Interviewer: Which surface does the nanobody cover on this DUF2093 domain-containing protein from Asticcacaulis? Here are the sequences, each numbered sequentially rather than by an antibody scheme.

Target: MNMHSPPPLPDQAVLHYGDGEYTIMRPGKFVLCAVSGKRVPLEALRYWNPRSQEAFAGPEEAMQRWKSLNL

Starting nanobody: QVQLQESGGGLVQAGGSLRLSCTTSGLTSSIYMVSWFRQAPGEEREFVGAINLRDGSTDYADSVKGRFTISRDNAKNTFYLQMNSLKTEDTAVYYCAALTFTPGGRLSMQVYWGQGTQVTVSS

Here is the predicted structure of the unmutated complex.
Amino acid sequence: MNMHSPPPLPDQAVLHYGDGEYTIMRPGKFVLCAVSGKRVPLEALRYWNPRSQEAFAGPEEAMQRWKSLNL
Amino acid sequence: QVQLQESGGGLVQAGGSLRLSCTTSGLTSSIYMVSWFRQAPGEEREFVGAINLRDGSTDYADSVKGRFTISRDNAKNTFYLQMNSLKTEDTAVYYCAALTFTPGGRLSMQVYWGQGTQVTVSS
């Protein structure tokens, strides 16, 4: 069954990721890396997958996610 | 954009060897990783191996470790999958794929796939 997303942490932003840009759906200071769970400040956020709506701390996390998801 | 084309598939006897090629073109500077996958009839697509273009490291599925090797040519547009000690279980369509990040200040993820090349290992 599909699980509910956990509620955002205090100051956690919710973004909608597009190709090369994002829009802010809920204001905040950071998002979580989908692979490591680390906080990624919005000013440092560079890597995301628009299809899965996932953010990554770096390109290595995105590469690891790709191997596991068969994207 | 990136385009990929596989070649080198064919029929080979068990215990034999085959080398597949994956030629990349287009915006190849955007490629962070090249991976090989395979899919046998009636089965899900399976990861075979990958080369990380940022550090040159390689990774392989346990089923092929020690038998398959990924390498890159001097011009850096062609990637190879050297397949040794082939088994009938290696029979599949083999795909190369590239993980890219699009420039523009923020880097969204894109994946580009080749069309596939058939490998058939006979006993």
């Amino acid at each position: 069954m599909n699980m509910h997303s956990p509620p955002p942490l205090p100051d956690q932003a919710v973004l909608h990721y597009g190709d090369g840009e994002y829009t802010i759906m809920r204001p905040g200071k950071f998002v979580l890396c989908a692979v490591s769970g680390k906080r990624v400040p919005l000013e440092a956020l560079r890597y995301w997958n628009p299809r899965s709506q996932e953010a990554f701390a770096g390109p290595e996390e995105a590469m690891q996610r790709w191997k596991s998801l068969n994207l | 954009q990136v385009q990929l084309q596989e070649s080198g598939g064919g029929l080979v006897q068990a215990g034999g060897s085959l080398r597949l090629s994956c030629t990349t073109s287009g915006l190849t500077s955007s490629i962070y990783m090249v991976s090989w996958f395979r899919q046998a009839p009636g089965e899900e697509r399976e990861f075979v191996g990958a080369i990380n273009l940022r550090d040159g490291s390689t990774d392989y599925a346990d089923s092929v470790k020690g038998r398959f090797t990924i390498s890159r040519d001097n011009a850096k547009n062609t990637f190879y999958l050297q397949m040794n000690s082939l088994k009938t279980e290696d029979t599949a369509v083999y795909y190369c794929a590239a993980l890219t990040f699009t420039p523009g200040g923020r880097l969204s993820m894109q994946v580009y796939w080749g069309q596939g090349t058939q490998v058939t290992v006979s006993s």

Designer: It covers a target helix bearing Pro59, Met63 and Trp66, a strand through Tyr47 and Trp48, and a loop around Asp19. All structures and binding effects here are computed, not measured. Each trial alters the nanobody and is compared with the reference, the best design so far.

Interviewer: The first trial changes Ala97 to Gly and Leu107 to Asn, both in CDR3. What do the originals touch?

Designer: Ala97 rests on target Trp66. Leu107 lies against target Tyr47 and pairs its backbone with Arg46 and Trp48. The design ranks better and becomes the reference. Gly97 only grazes Trp66, while Asn107 keeps leucine's contacts and adds a hydrogen bond to the Arg46 backbone. A polar group may suit that strand edge, though neither substitution is tested alone.

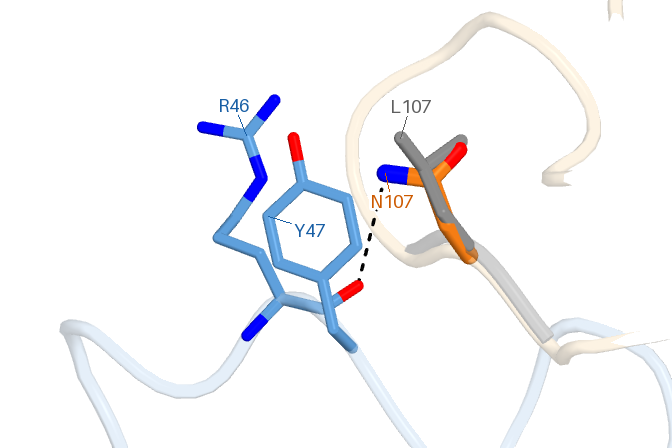
Leu107 to Asn beside target Arg46 and Tyr47, with the old side chain gray, the new one orange and target residues blue. Throughout, dashed lines are the polar contacts of just the one model drawn; the text follows the consensus of the predictions, so the two can differ.

Interviewer: What about Gln110 to Tyr?

Designer: Gln110, in CDR3, hydrogen-bonds to target Asp19. The substitution is expected to enhance affinity greatly, so it stays. Tyrosine keeps that bond and also packs against Asp19, while the nanobody's Ser108 gains hydrogen bonds to target Trp48 and the Gly18 backbone. The ring probably adds a firm contact surface without sacrificing the polar link.

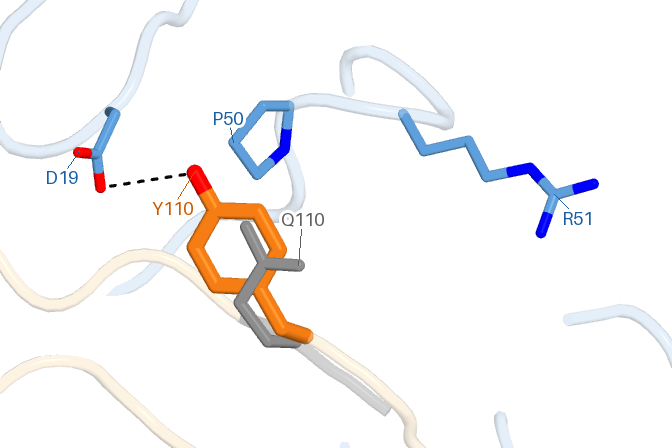
Gln110 to Tyr with target Asp19, Pro50 and Arg51.

Interviewer: And Arg54 to Tyr with Phe101 to Met?

Designer: Arg54, in CDR2, touches target Pro59 and Met63 and forms a salt bridge with Glu60. Phe101, in CDR3, sits against target Tyr47, Pro59 and Ala62. This pair ranks far worse. No reliable binding arrangement emerges, so I can only suspect the lost charge, the lost phenyl ring, or both.

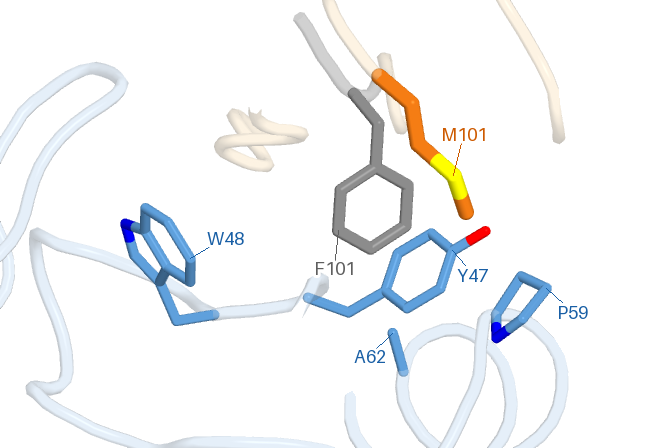
Phe101 to Met with target Tyr47, Trp48, Pro59 and Ala62.

Interviewer: Suppose Leu99 and Asn107 both go to Met.

Designer: Leu99, in CDR3, leans on target Trp66, and Asn107 runs along the strand. Affinity is expected to fall sharply. Yet Met99 reaches target Ala62 and Met63 too, and Met107 preserves the backbone pairing. Some packing disappears elsewhere, but the contacts don't explain so large a drop.

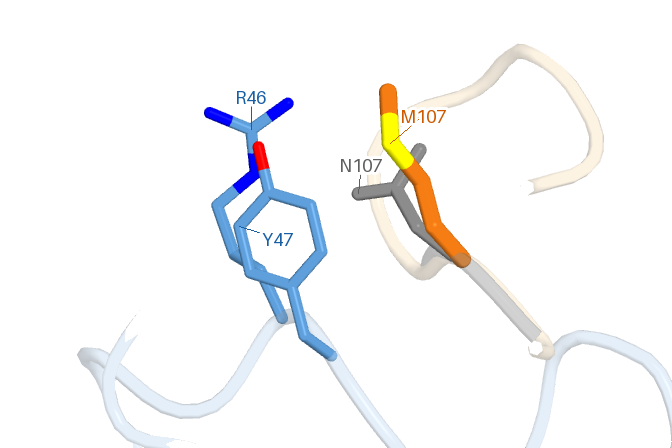
Asn107 to Met with target Arg46 and Tyr47.

Interviewer: How do Phe101 to His and Tyr110 to Phe fare?

Designer: Phe101 occupies the patch between helix and strand, and Tyr110 bonds to target Asp19. Together they rank far worse, leaving the placement uncertain. Histidine may be too polar for that patch, and phenylalanine lacks the hydroxyl that can bond to aspartate.

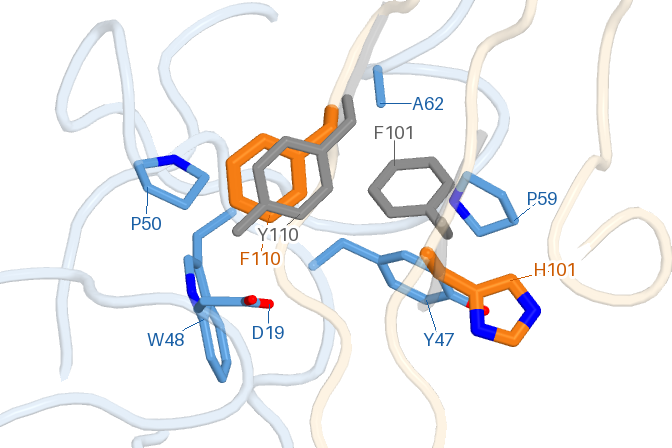
Phe101 to His and Tyr110 to Phe with target Asp19, Tyr47, Trp48, Pro50, Pro59 and Ala62.

Interviewer: What happens with Asn107 to Val alone?

Designer: Asn107 touches target Tyr47 and pairs with the Arg46 and Trp48 backbone. Valine is expected to reduce affinity substantially. It retains the Tyr47 and Arg46 contacts but loses the backbone bond to Trp48. Its branched, nonpolar side chain may shift the loop against the strand.

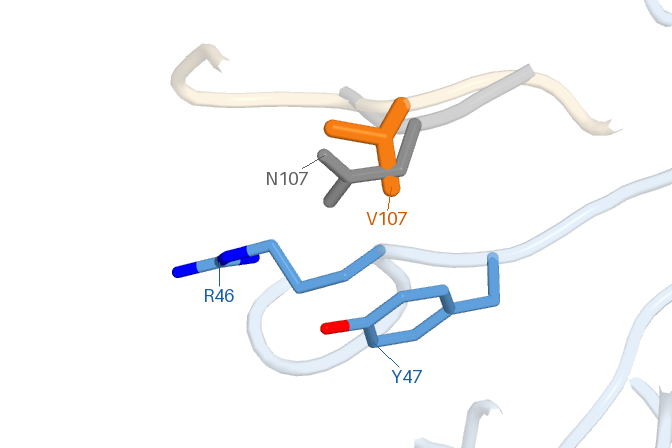
Asn107 to Val with target Arg46 and Tyr47.

Interviewer: And Phe101 to Tyr alongside Tyr110 to Phe?

Designer: The originals meet the target's Tyr47, Pro59 and Ala62 patch and its Asp19, respectively. Moving the hydroxyl between them ranks far worse, with no dependable model of the complex. It might crowd the patch or be missed at Asp19; this trial cannot separate the two.

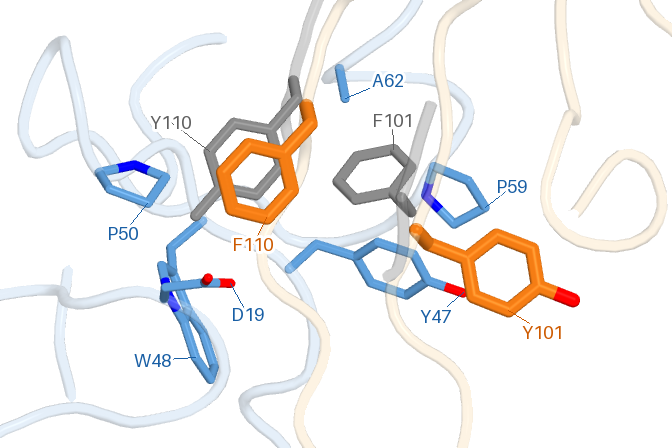
Phe101 to Tyr and Tyr110 to Phe with target Asp19, Tyr47, Trp48, Pro50, Pro59 and Ala62.

Interviewer: Next comes Leu99 to Ile with Tyr110 to Val.

Designer: Leu99 contacts target Trp66, while Tyr110 both packs against and bonds to Asp19. A large reduction in affinity is expected. Ile99 keeps Trp66 and adds Met63, but Val110 hardly reaches Asp19. Losing tyrosine's reach and hydroxyl is a plausible cause, although isoleucine may contribute.

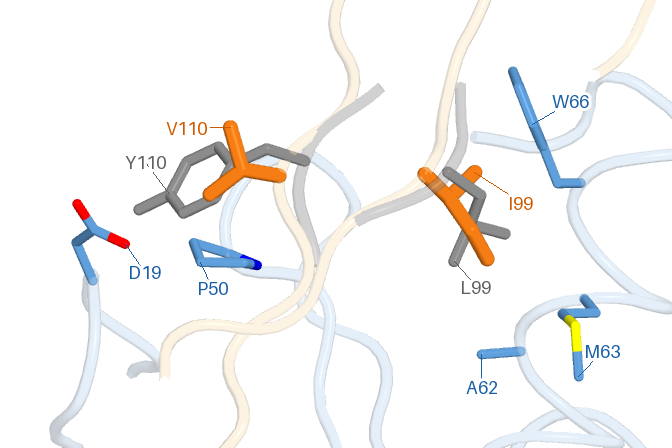
Leu99 to Ile and Tyr110 to Val with target Asp19, Pro50, Ala62, Met63 and Trp66.

Interviewer: What does Met109 to Ile do?

Designer: Met109, in CDR3, pairs its backbone with target Trp48 and touches Asn49, Phe56 and Leu71. Isoleucine ranks far worse. It keeps the pairing and adds packing against Tyr47, Trp48 and Ala62, but loses Leu71. Perhaps a flexible, unbranched chain fits better here, despite the extra contacts.

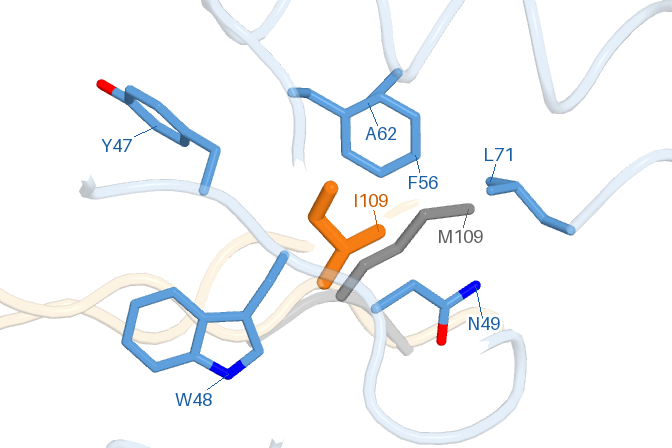
Met109 to Ile with target Tyr47, Trp48, Asn49, Phe56, Ala62 and Leu71.

Interviewer: Now Met33 to Trp and Gly105 to Asp?

Designer: Met33, in CDR1, lies on target Met63, Trp66 and Lys67. Gly105, in CDR3, just brushes target Leu45 and Arg46. These substitutions are expected to enhance affinity, and both join the reference. Trp33 covers Pro59, Glu60 and Met63 instead. Asp105 remains peripheral, but the nanobody's Gly104 and Asn107 gain hydrogen bonds to Arg46. The broad ring, an acid near arginine, or both could help.

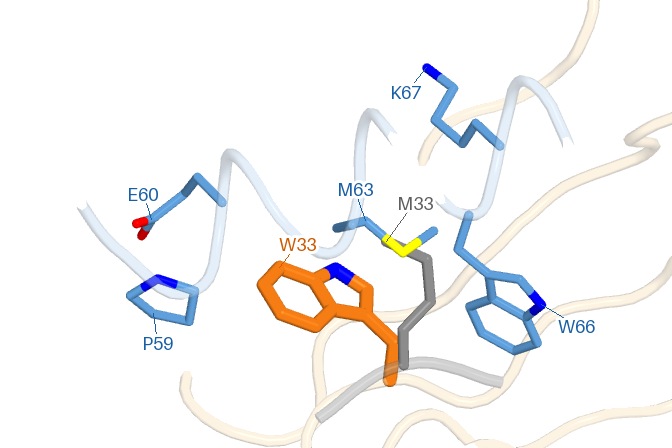
Met33 to Trp with target Pro59, Glu60, Met63, Trp66 and Lys67.

Interviewer: How about Ser108 to Asn?

Designer: Ser108, in CDR3, hydrogen-bonds to target Trp48 and the Gly18 and Gly20 backbone, and touches Pro50. The result ranks far worse. Asparagine packs against Asp19, Trp48 and Pro50, but of those bonds only the one to Gly20 survives. Serine's compact hydroxyl probably fits where a larger amide cannot bond as well.

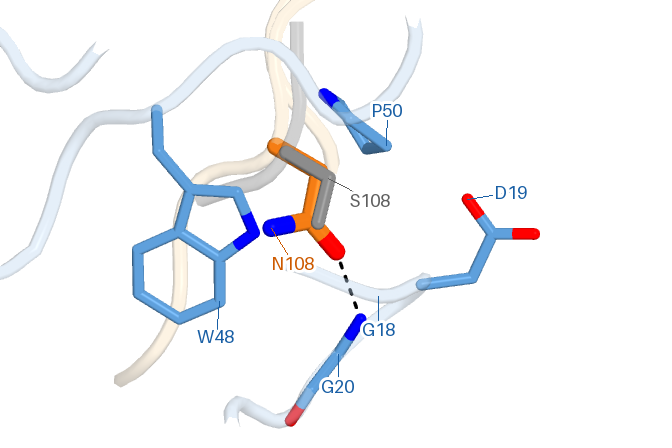
Ser108 to Asn with target Gly18, Asp19, Gly20, Trp48 and Pro50.

Interviewer: And Thr102 to Asp?

Designer: Thr102, in CDR3, scarcely touches target Asp19. Aspartate is expected to reduce affinity. It finds no lasting partner, and the bonds just gained to target Arg46 give way to one between Asn107 and the Arg46 backbone. Repulsion from Asp19 may disturb the loop.

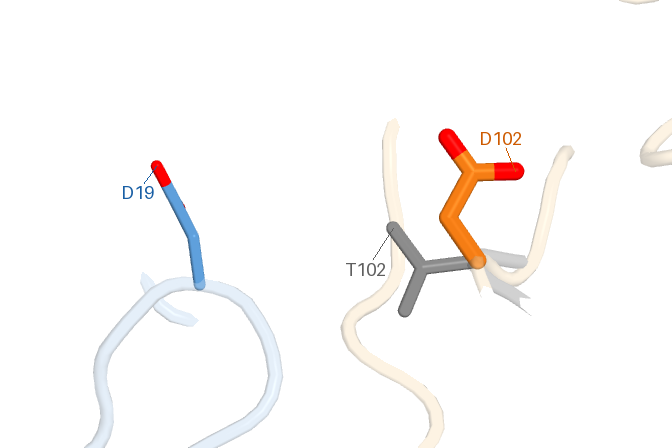
Thr102 to Asp with target Asp19.

Interviewer: What of Tyr32 to Glu with Arg54 to Tyr?

Designer: Tyr32, in CDR1, and Arg54 both rest on target Pro59, with Arg54 also bridging to Glu60. The combination ranks worse. Neither replacement holds a steady contact, so the lost packing and salt bridge likely cost something.

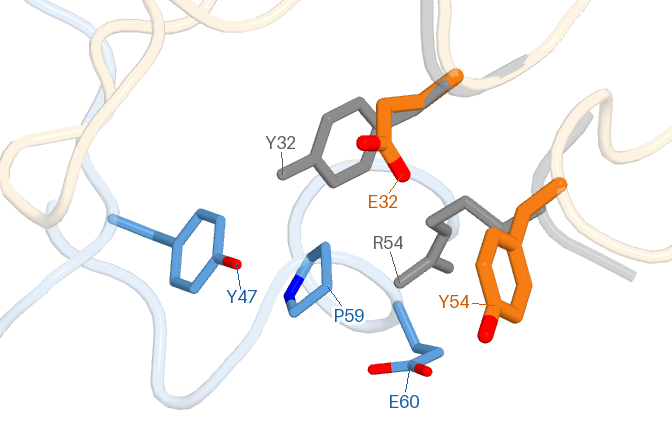
Tyr32 to Glu and Arg54 to Tyr with target Tyr47, Pro59 and Glu60.

Interviewer: Then Trp33 to Lys with Asp105 to Gln?

Designer: Trp33 covers target Pro59, Glu60 and Met63, while Asp105 skims Leu45 and Arg46. Expected affinity drops steeply, and the binding position is unresolved. Lysine may replace the broad ring poorly, and glutamine removes a charge that could complement Arg46.

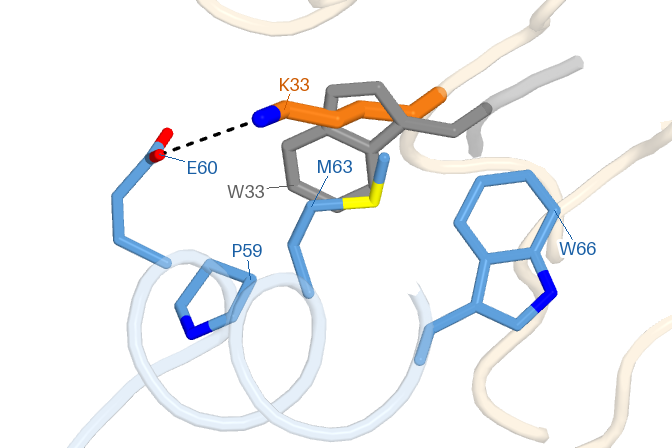
Trp33 to Lys with target Pro59, Glu60, Met63 and Trp66.

Interviewer: And Arg54 to Phe with Asp105 to Ala?

Designer: Arg54 meets target Pro59 and Glu60, and Asp105 sits loosely by Arg46. This ranks worse. Ala105 gains a backbone hydrogen bond to Arg46, but Phe54 has no consistent target contact. As with tyrosine there, the missing salt bridge is a reasonable suspect, though never isolated.

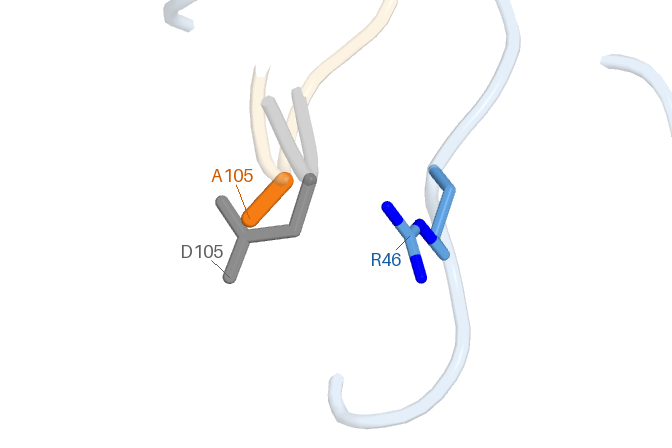
Asp105 to Ala with target Arg46.

Interviewer: What about Phe101 to Leu with Ser108 to Glu?

Designer: Phe101 packs between the target's helix and strand, and Ser108 bonds to its Gly18, Gly20 and Trp48. The pair is expected to reduce affinity greatly, and no trustworthy arrangement appears. Leucine may underfill the patch, while glutamate brings bulk and negative charge near target Asp19.

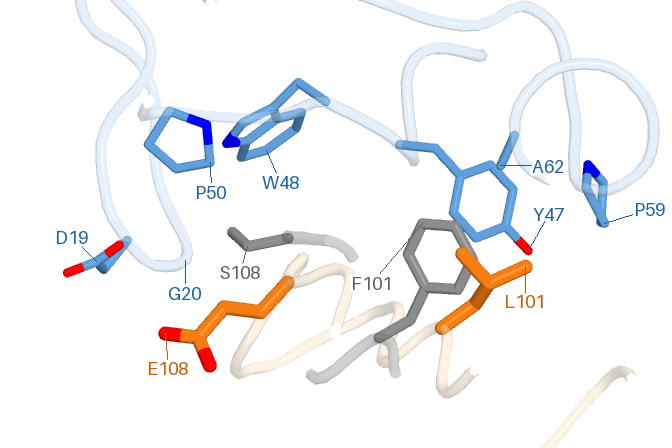
Phe101 to Leu and Ser108 to Glu with target Asp19, Gly20, Tyr47, Trp48, Pro50, Pro59 and Ala62.

Interviewer: Which design comes out best overall?

Designer: The one carrying Trp33, Gly97, Asp105, Asn107 and Tyr110. It ranks far better than the start, with a confidently predicted interface.

Final nanobody: QVQLQESGGGLVQAGGSLRLSCTTSGLTSSIYWVSWFRQAPGEEREFVGAINLRDGSTDYADSVKGRFTISRDNAKNTFYLQMNSLKTEDTAVYYCGALTFTPGDRNSMYVYWGQGTQVTVSS

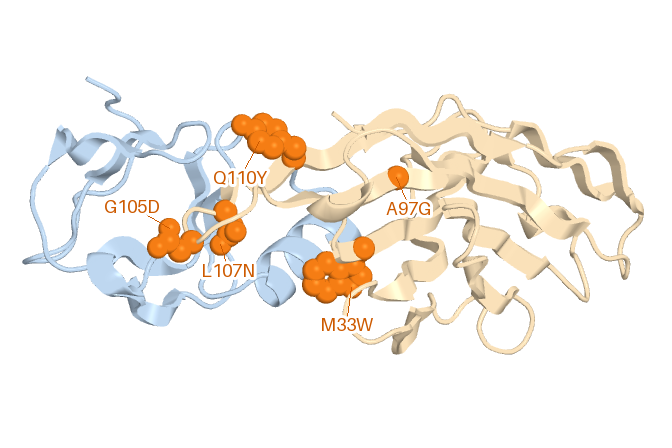
The whole final complex, with the target pale blue, the nanobody pale orange and side chains differing from the start as orange spheres.

Interviewer: So what does this target want from a binder?

Designer: The predictions favor a CDR3 whose backbone pairs with target Arg46 and Trp48, using polar Asn107, small Ser108 and unbranched Met109, followed by Tyr110 offering a ring and hydroxyl to target Asp19. Along the helix, they favor hydrophobic cover from the nanobody's Trp33, Leu99 and Phe101, with its Arg54 and Asp59 forming salt bridges to target Glu60 and Lys67. Evidence for those helix contacts comes only from paired substitutions or the modelled structure. The predictions argue against valine at nanobody position 107, a larger side chain at 108, isoleucine at 109 and an acid at 102, even when the replacement touches more of the target.